# A nanobody against a bacterial DUF1993 domain-containing protein

The target, a bacterial DUF1993 domain-containing protein, has this sequence: MKNQKIIELQNIFSSRLDTLSHLLDVAEGHFADHLEALLDLRIAPDMLPFSTQIAFVCNQPRNFALWCLGEASNNLDPNVTSLVEARSHISSTKKLLTTINVTDSKLLELKRIDLEEGLYLEISGLCYVNDFLMPNFYFHITTAYNILRMAGAPIGKRDFMIHLVPFVKHQSNT

The starting binder is a nanobody (VHH) of 114 residues: QVQLVESGGGLVQAEGSLRLSCLVSGDIPVIFAMGWYRQAPGKQREFVARIFSSGRLKYADSVRGRFTISKDNSKKTLYLQMGSLQPEDTAVYYCRLESSKVYWGQGTQVTVSS

Structure prediction before any mutation:
Amino acid sequence: MKNQKIIELQNIFSSRLDTLSHLLDVAEGHFADHLEALLDLRIAPDMLPFSTQIAFVCNQPRNFALWCLGEASNNLDPNVTSLVEARSHISSTKKLLTTINVTDSKLLELKRIDLEEGLYLEISGLCYVNDFLMPNFYFHITTAYNILRMAGAPIGKRDFMIHLVPFVKHQSNT
Amino acid sequence: QVQLVESGGGLVQAEGSLRLSCLVSGDIPVIFAMGWYRQAPGKQREFVARIFSSGRLKYADSVRGRFTISKDNSKKTLYLQMGSLQPEDTAVYYCRLESSKVYWGQGTQVTVSS
């Protein structure tokens, strides 16, 4: 039984959680005496603060792992009050990802997603990942990145794409 | 080059009220929080009130229920409404803007007579 697609998803989720951890490291170093106010920053009044963006990043791989384990979705507390708590969420989510032990057939199963007001979706596991989890995952990582950039953190696209840096090569001068 | 200019201080009798203002001008950075601090003669500067970018508020225990911090974004002005003033509230009051750096105003004197 093949599990190559499940392993690829585990690696993508874990790698991008490492990107979030890197962004938190830069934020802590740059904003040391302002971390409480930083956690409360948001792009717009009706958007979620930086602290909650972190929790929502972690929710996507967390709920992927829970679904693979046959468990119900279970979101983290959105009220993240410290970078220590934020890092704990990243670490526990990465650890949960390592417990996945299913084949690629999991992606053929139907997933029910309950919405507001009695509405729901029923979609394939592959669609659950590609069309629901992954868009939300990157939306919240990008929003967290943009909050830090707006606040003046010394980060750029390279920090967001840090997982590719080890593969960068210099063209030989010919 | 952000500038903070406090106003509204003065002499007031005990149990009176004052409203402090802080006008923010110049190249205004991303604001994480704004607040009021005060310094009485011979004492260290102490926290009074803070308003976060989200609108969340914090107050020192000594002023809770008597002081109200607010802001008017259209006027780029931070306010401190001070009620039930006591002689112990006598101090220079400073506006503070928290961004990636901290900025202070020049201060405005509040004197509460008994």

Residues are numbered sequentially along each chain, not by an antibody convention. All structures and changes in binding described here are computed rather than measured.

## The site

The site spans helix and loop residues from two stretches of the target, H30 to R42 and M150 to G152. Target F31, A37, L38, L41 and A151 form a hydrophobic patch, accompanied by the histidines H30 and H34 and the acids D33, E36 and D40.

In the starting nanobody, CDR1 places F32 on the patch and V30 against target M150. CDR2 faces the acidic pair E36 and D40 with its R50, F52, S54, R56 and K58. In CDR3, E98 hydrogen-bonds to target H34 and S100 rests against target F31. Every mutation below is in the binder.

## I31L

I31, in CDR1, only grazes target L41. With leucine in its place, the binder is predicted to hold the target more tightly, and I31L is carried forward. The leucine is equally peripheral, but CDR3 contacts change: R96 gains a hydrogen bond to the backbone of target D33, the S99 backbone gains one to target H34, and E98 loses its own to that histidine. The benefit is probably indirect, through the seating of the loops.

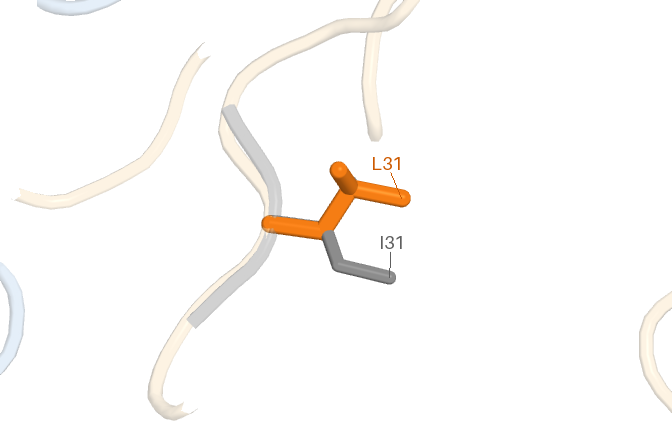
I31L, with the old side chain gray and the new one orange; target residues, blue in close-ups, are too distant to appear here. The close-ups each come from a single predicted structure, whose polar contacts are dashed; some don't hold up in repeat predictions, and the text doesn't count them.

## S99A

S99, in CDR3, hydrogen-bonds to target H34 through its backbone. Modelled in the complex, the S99A variant seems no different as a binder, and it is not adopted. Alanine makes the same backbone bond, which suggests that the serine hydroxyl contributes little.

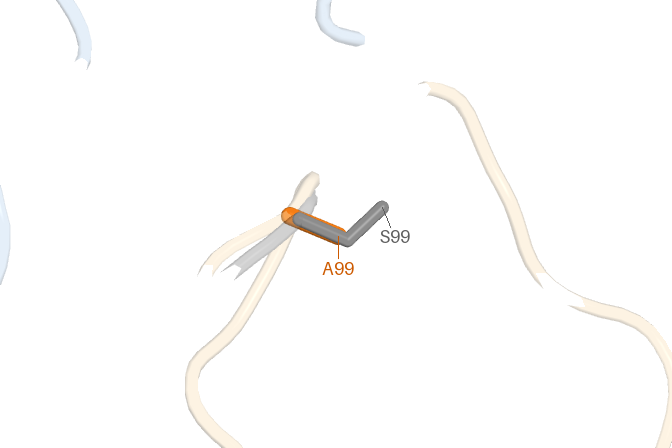
S99A, with no target residue near enough to be drawn.

## S100H/V102N

In CDR3, S100 lightly brushes target H30, F31, H34, A151 and G152, while V102 leans on target H34. According to the model, S100H/V102N likely diminishes binding greatly, and the pair is dropped. The variant cannot be placed reliably on the target. Added bulk at 100 or lost hydrophobic contact at 102 could be responsible, but the two are not separated.

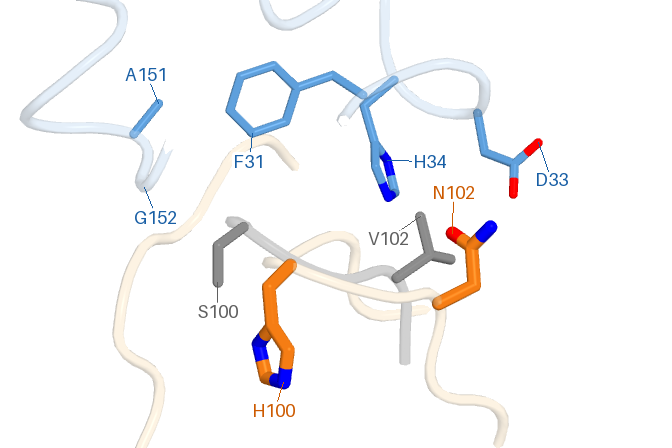
S100H/V102N beside target F31, D33, H34, A151 and G152.

## R96D

R96, at the base of CDR3, hydrogen-bonds to the backbone of target D33. The calculation for R96D suggests far poorer binding, so arginine stays. No dependable bound structure emerges. Aspartate is probably too short to reach that backbone, and it brings a negative charge toward an acidic surface.

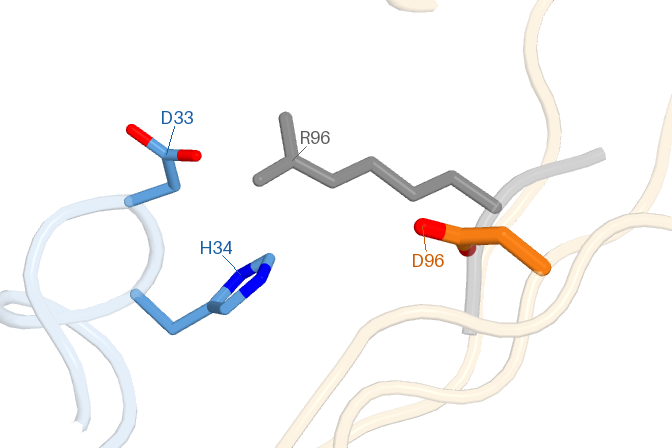
R96D with target D33 and H34.

## V102T

V102 lies against target H34, and threonine exchanges one of its methyl groups for a hydroxyl. The variant is predicted to bind more loosely and is set aside. T102 hydrogen-bonds to the histidine, while binder F32 loses contact with target L38. The new bond apparently does not repay the lost nonpolar contact, perhaps because a hydroxyl must shed water to form it.

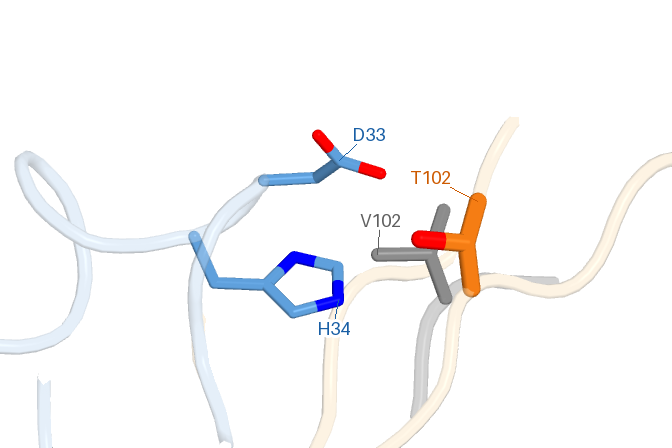
V102T with target D33 and H34.

## A33I/S100H

A33, in CDR1, just reaches target A37, and S100 sits loosely among target H30, F31, H34, A151 and G152. In the model, A33I/S100H appears to be a much weaker binder, and neither mutation is kept. Its position on the target is uncertain. Both mutations enlarge small residues, so either could cause crowding, although S100H has now appeared in two heavily weakened pairs.

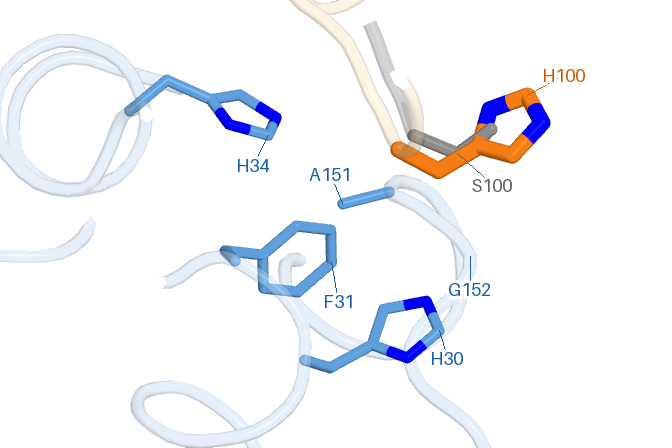
S100H, with the variant laid onto the earlier design's pose, near target H30, F31, H34, A151 and G152.

## S100Y

Here S100, with its glancing contacts around target F31 and A151, is changed alone. The model indicates that S100Y likely weakens binding sharply, and serine is retained. The complex has no trustworthy arrangement. Light contact evidently need not mean spare room: the space may fit a serine but not an aromatic ring.

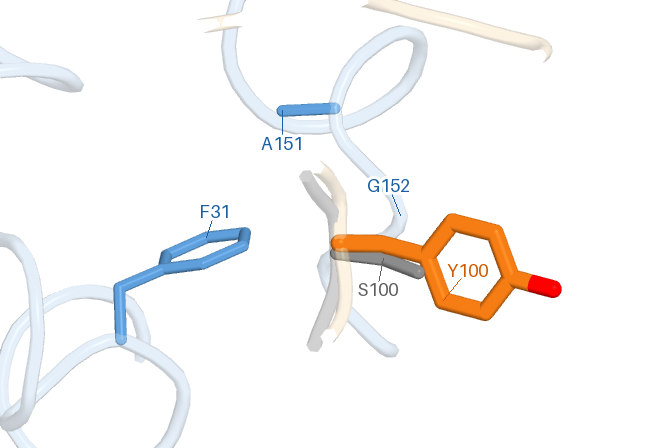
S100Y beside target F31, A151 and G152.

## F32L

F32, in CDR1, presses against target F31, H34, A37, L38, L41 and A151. The computed result for F32L points to much better binding, making I31L/F32L the best design so far. Leucine keeps all of these contacts except H34. Binder V30 now also reaches target A151, and S100 hydrogen-bonds to target H30. The smaller, branched side chain probably fits the patch more closely and lets the neighbouring residues settle.

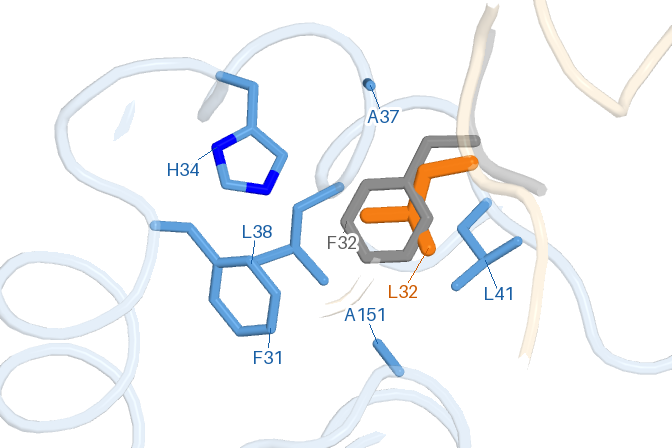
F32L among target F31, H34, A37, L38, L41 and A151.

## S54T

S54, in CDR2, hydrogen-bonds to target D40, and threonine adds a methyl group beside its hydroxyl. S54T is expected to loosen the binder's hold and is not kept. The bond survives, and T54 adds a contact with target R42, so the contacts do not explain the loss.

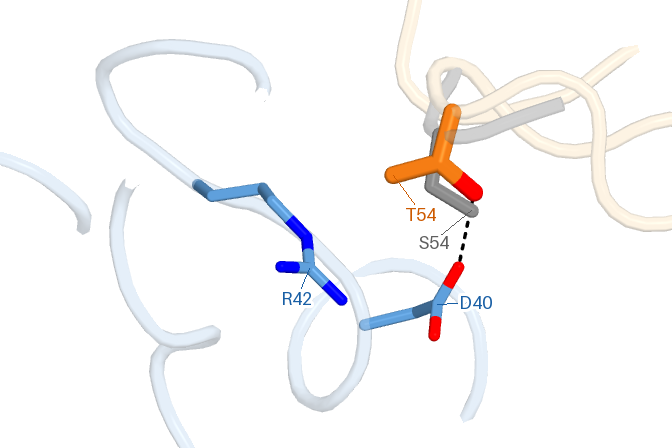
S54T with target D40 and R42.

## R56K/S100P

R56, in CDR2, forms salt bridges with target E36 and D40. S100 now hydrogen-bonds to target H30 and the backbone of target G152. The modelled R56K/S100P variant looks like a far weaker binder and is discarded. It finds no well-defined binding position. Lysine keeps the charge but lacks arginine's forked head, while proline removes a hydroxyl and constrains the backbone; either could matter.

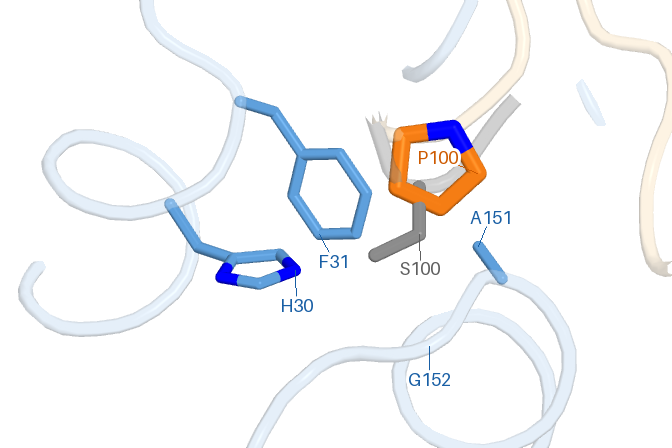
S100P, from the paired variant, with target H30, F31, A151 and G152.

## L32Y

L32 nestles among target F31, A37, L38, L41 and A151. By the model's account, L32Y likely reduces binding severely, so leucine stays. The bound geometry is left unresolved. Tyrosine restores the aromatic bulk of phenylalanine and adds a hydroxyl, both plausibly unwelcome on this patch. The predicted preference runs from leucine through phenylalanine and tyrosine alike toward one lesson: aliphatic suits this position better than aromatic.

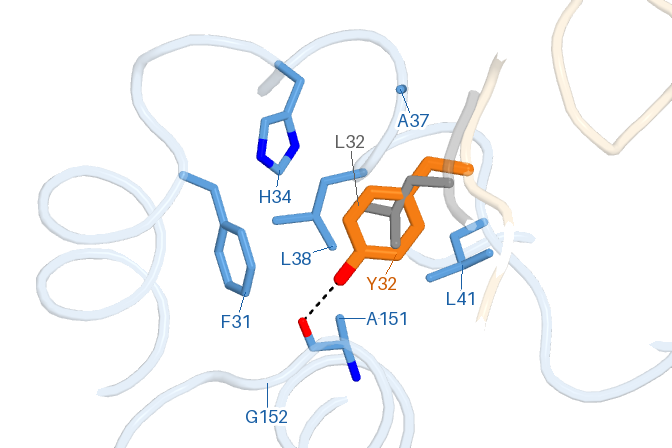
L32Y among target F31, H34, A37, L38, L41, A151 and G152.

## S100W

Tryptophan replaces the serine that bonds to target H30 and G152. The prediction suggests much poorer binding, and S100W is rejected. W100 trades those bonds for one to the backbone of target M150 and lies against target A151 and G152. Meanwhile, binder L32 loses target F31 and L38. The large ring seems to make its own contacts at the expense of the central hydrophobic fit.

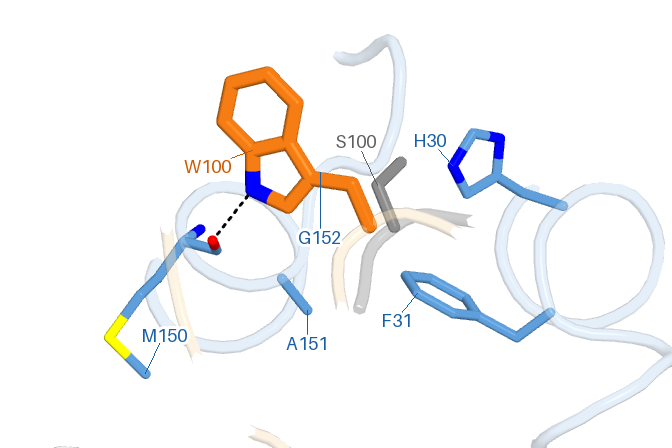
S100W with target H30, F31, M150, A151 and G152.

## S100P

Proline alone now replaces S100, the partner of target H30 and G152. This binder is predicted to grip far more loosely and is not carried forward. No reliable complex results, plausibly because proline cannot donate hydrogen bonds and restricts the loop's shape. S100P could therefore account for the result of R56K/S100P, leaving the effect of R56K unknown.

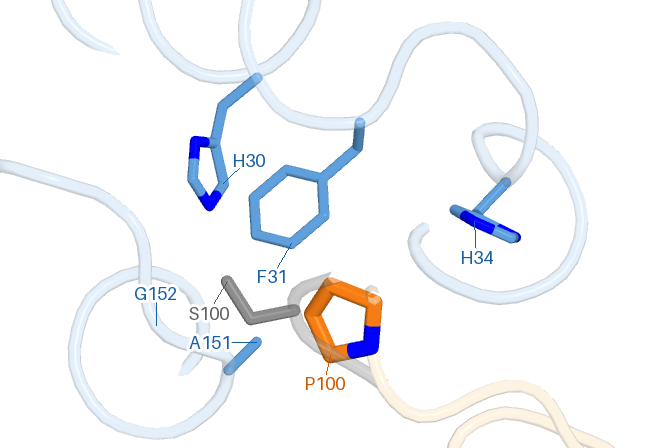
S100P with target H30, F31, H34, A151 and G152.

## V30I/S53V

V30, in CDR1, contacts target M150 and A151, while S53, in CDR2, skims target L41. Modelled with the target, V30I/S53V seems a weaker binder, and both original residues remain. The new side chains have the same partners as the old, so the contacts neither explain the loss nor assign it to one mutation.

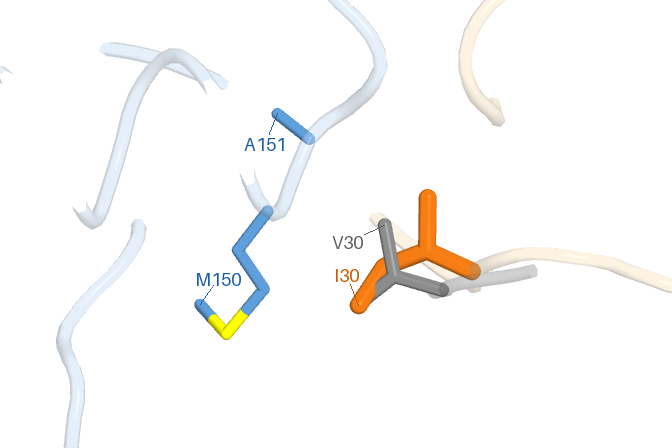
V30I beside target M150 and A151.

## S54D/S99H

S54 hydrogen-bonds to target D40, and the S99 backbone to target H34. The model suggests that S54D/S99H likely impairs binding greatly, so the pair is dropped. Its placement is too uncertain to reveal contacts. Aspartate could repel target D40, and histidine could crowd CDR3, but neither is tested alone.

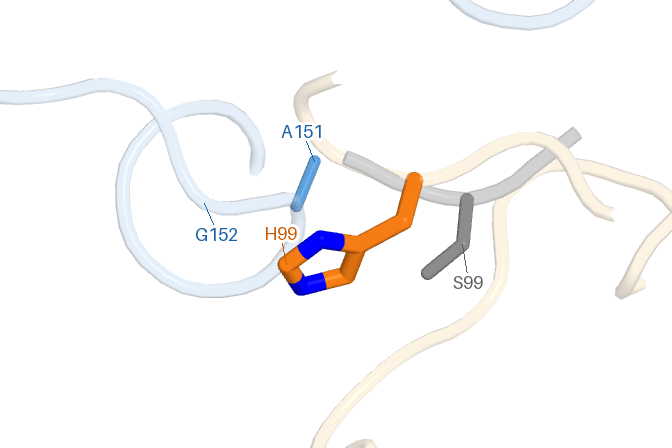
S99H with target A151 and G152.

## R56Y

R56 pairs its positive charge with target E36 and D40. The computation for R56Y indicates poorer binding, and arginine is retained. Tyrosine makes no consistent contact with the target. Loss of the salt bridges is the likely cause, since a neutral ring cannot complement the acids in the same way.

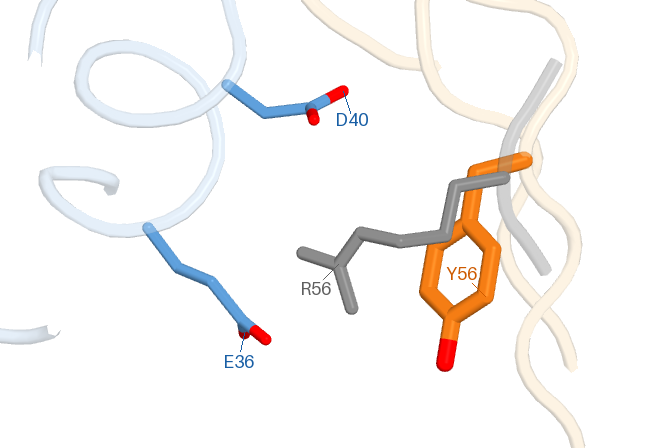
R56Y with target E36 and D40.

## V102I

V102 rests on target H34, and isoleucine extends it by one carbon. The variant is predicted to bind about as tightly as the best design so far, which stays unchanged. I102 touches target D33 as well as H34. Taken with V102T, this suggests that nonpolar character matters more here than a little extra reach.

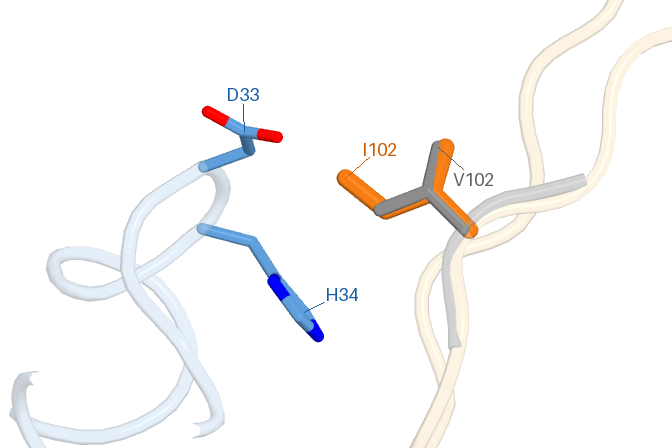
V102I with target D33 and H34.

## R50K/S99A

R50, in CDR2, forms a salt bridge with target E36, and the S99 backbone bonds to target H34. In the modelled complex, R50K/S99A appears to be a stronger binder, and both mutations are kept. A99 preserves the backbone bond, but K50 scarcely reaches target E36, and binder V30 loses target A151. These contacts do not explain the gain. The neutral result for S99A alone hints at a role for R50K, but it was obtained before F32L, so the credit remains uncertain.

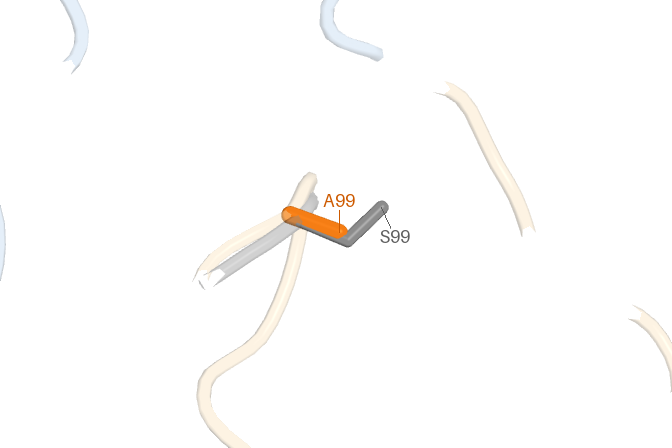
S99A, from the paired variant, with no target residue close enough to be drawn.

## The resulting design

The best design overall is I31L/F32L/R50K/S99A. It is predicted to bind far better than the starting nanobody, and its interface is modelled with confidence.

Its sequence is: QVQLVESGGGLVQAEGSLRLSCLVSGDIPVLLAMGWYRQAPGKQREFVAKIFSSGRLKYADSVRGRFTISKDNSKKTLYLQMGSLQPEDTAVYYCRLEASKVYWGQGTQVTVSS

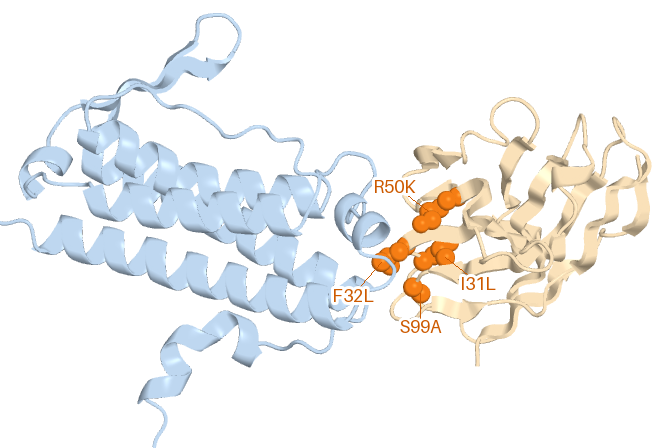
The whole final complex, with the target pale blue, the binder pale orange and the side chains that differ from the start as orange spheres.

## What this target wants from a binder

On the target's hydrophobic patch, the predictions favor leucine at binder position 32 over phenylalanine or tyrosine. Nearby, V30 contacts target M150, and leucine is preferred to isoleucine at 31, apparently for indirect reasons.

Opposite target E36 and D40, they favor positive charge and a small hydrogen-bond donor: arginine at 56 and serine at 54. Binder F52 and K58 also engage this region, though neither is varied. The salt bridge from position 50 appears dispensable.

In CDR3, they favor R96 reaching the backbone of target D33, serine or alanine at 99 for the backbone bond to target H34, and valine or isoleucine at 102 against that histidine. Position 100 is best left as serine, small enough to bond with target H30 and G152 without disturbing binder L32.

The changes to avoid, by these predictions, are aromatic rings at 32, bulky residues or proline at 100, aspartate at 96, loss of the charge at 56, and threonine at 54 or 102. An added contact is not enough on its own, since V102T, S54T and S100W each make a new one and are all predicted to bind more weakly.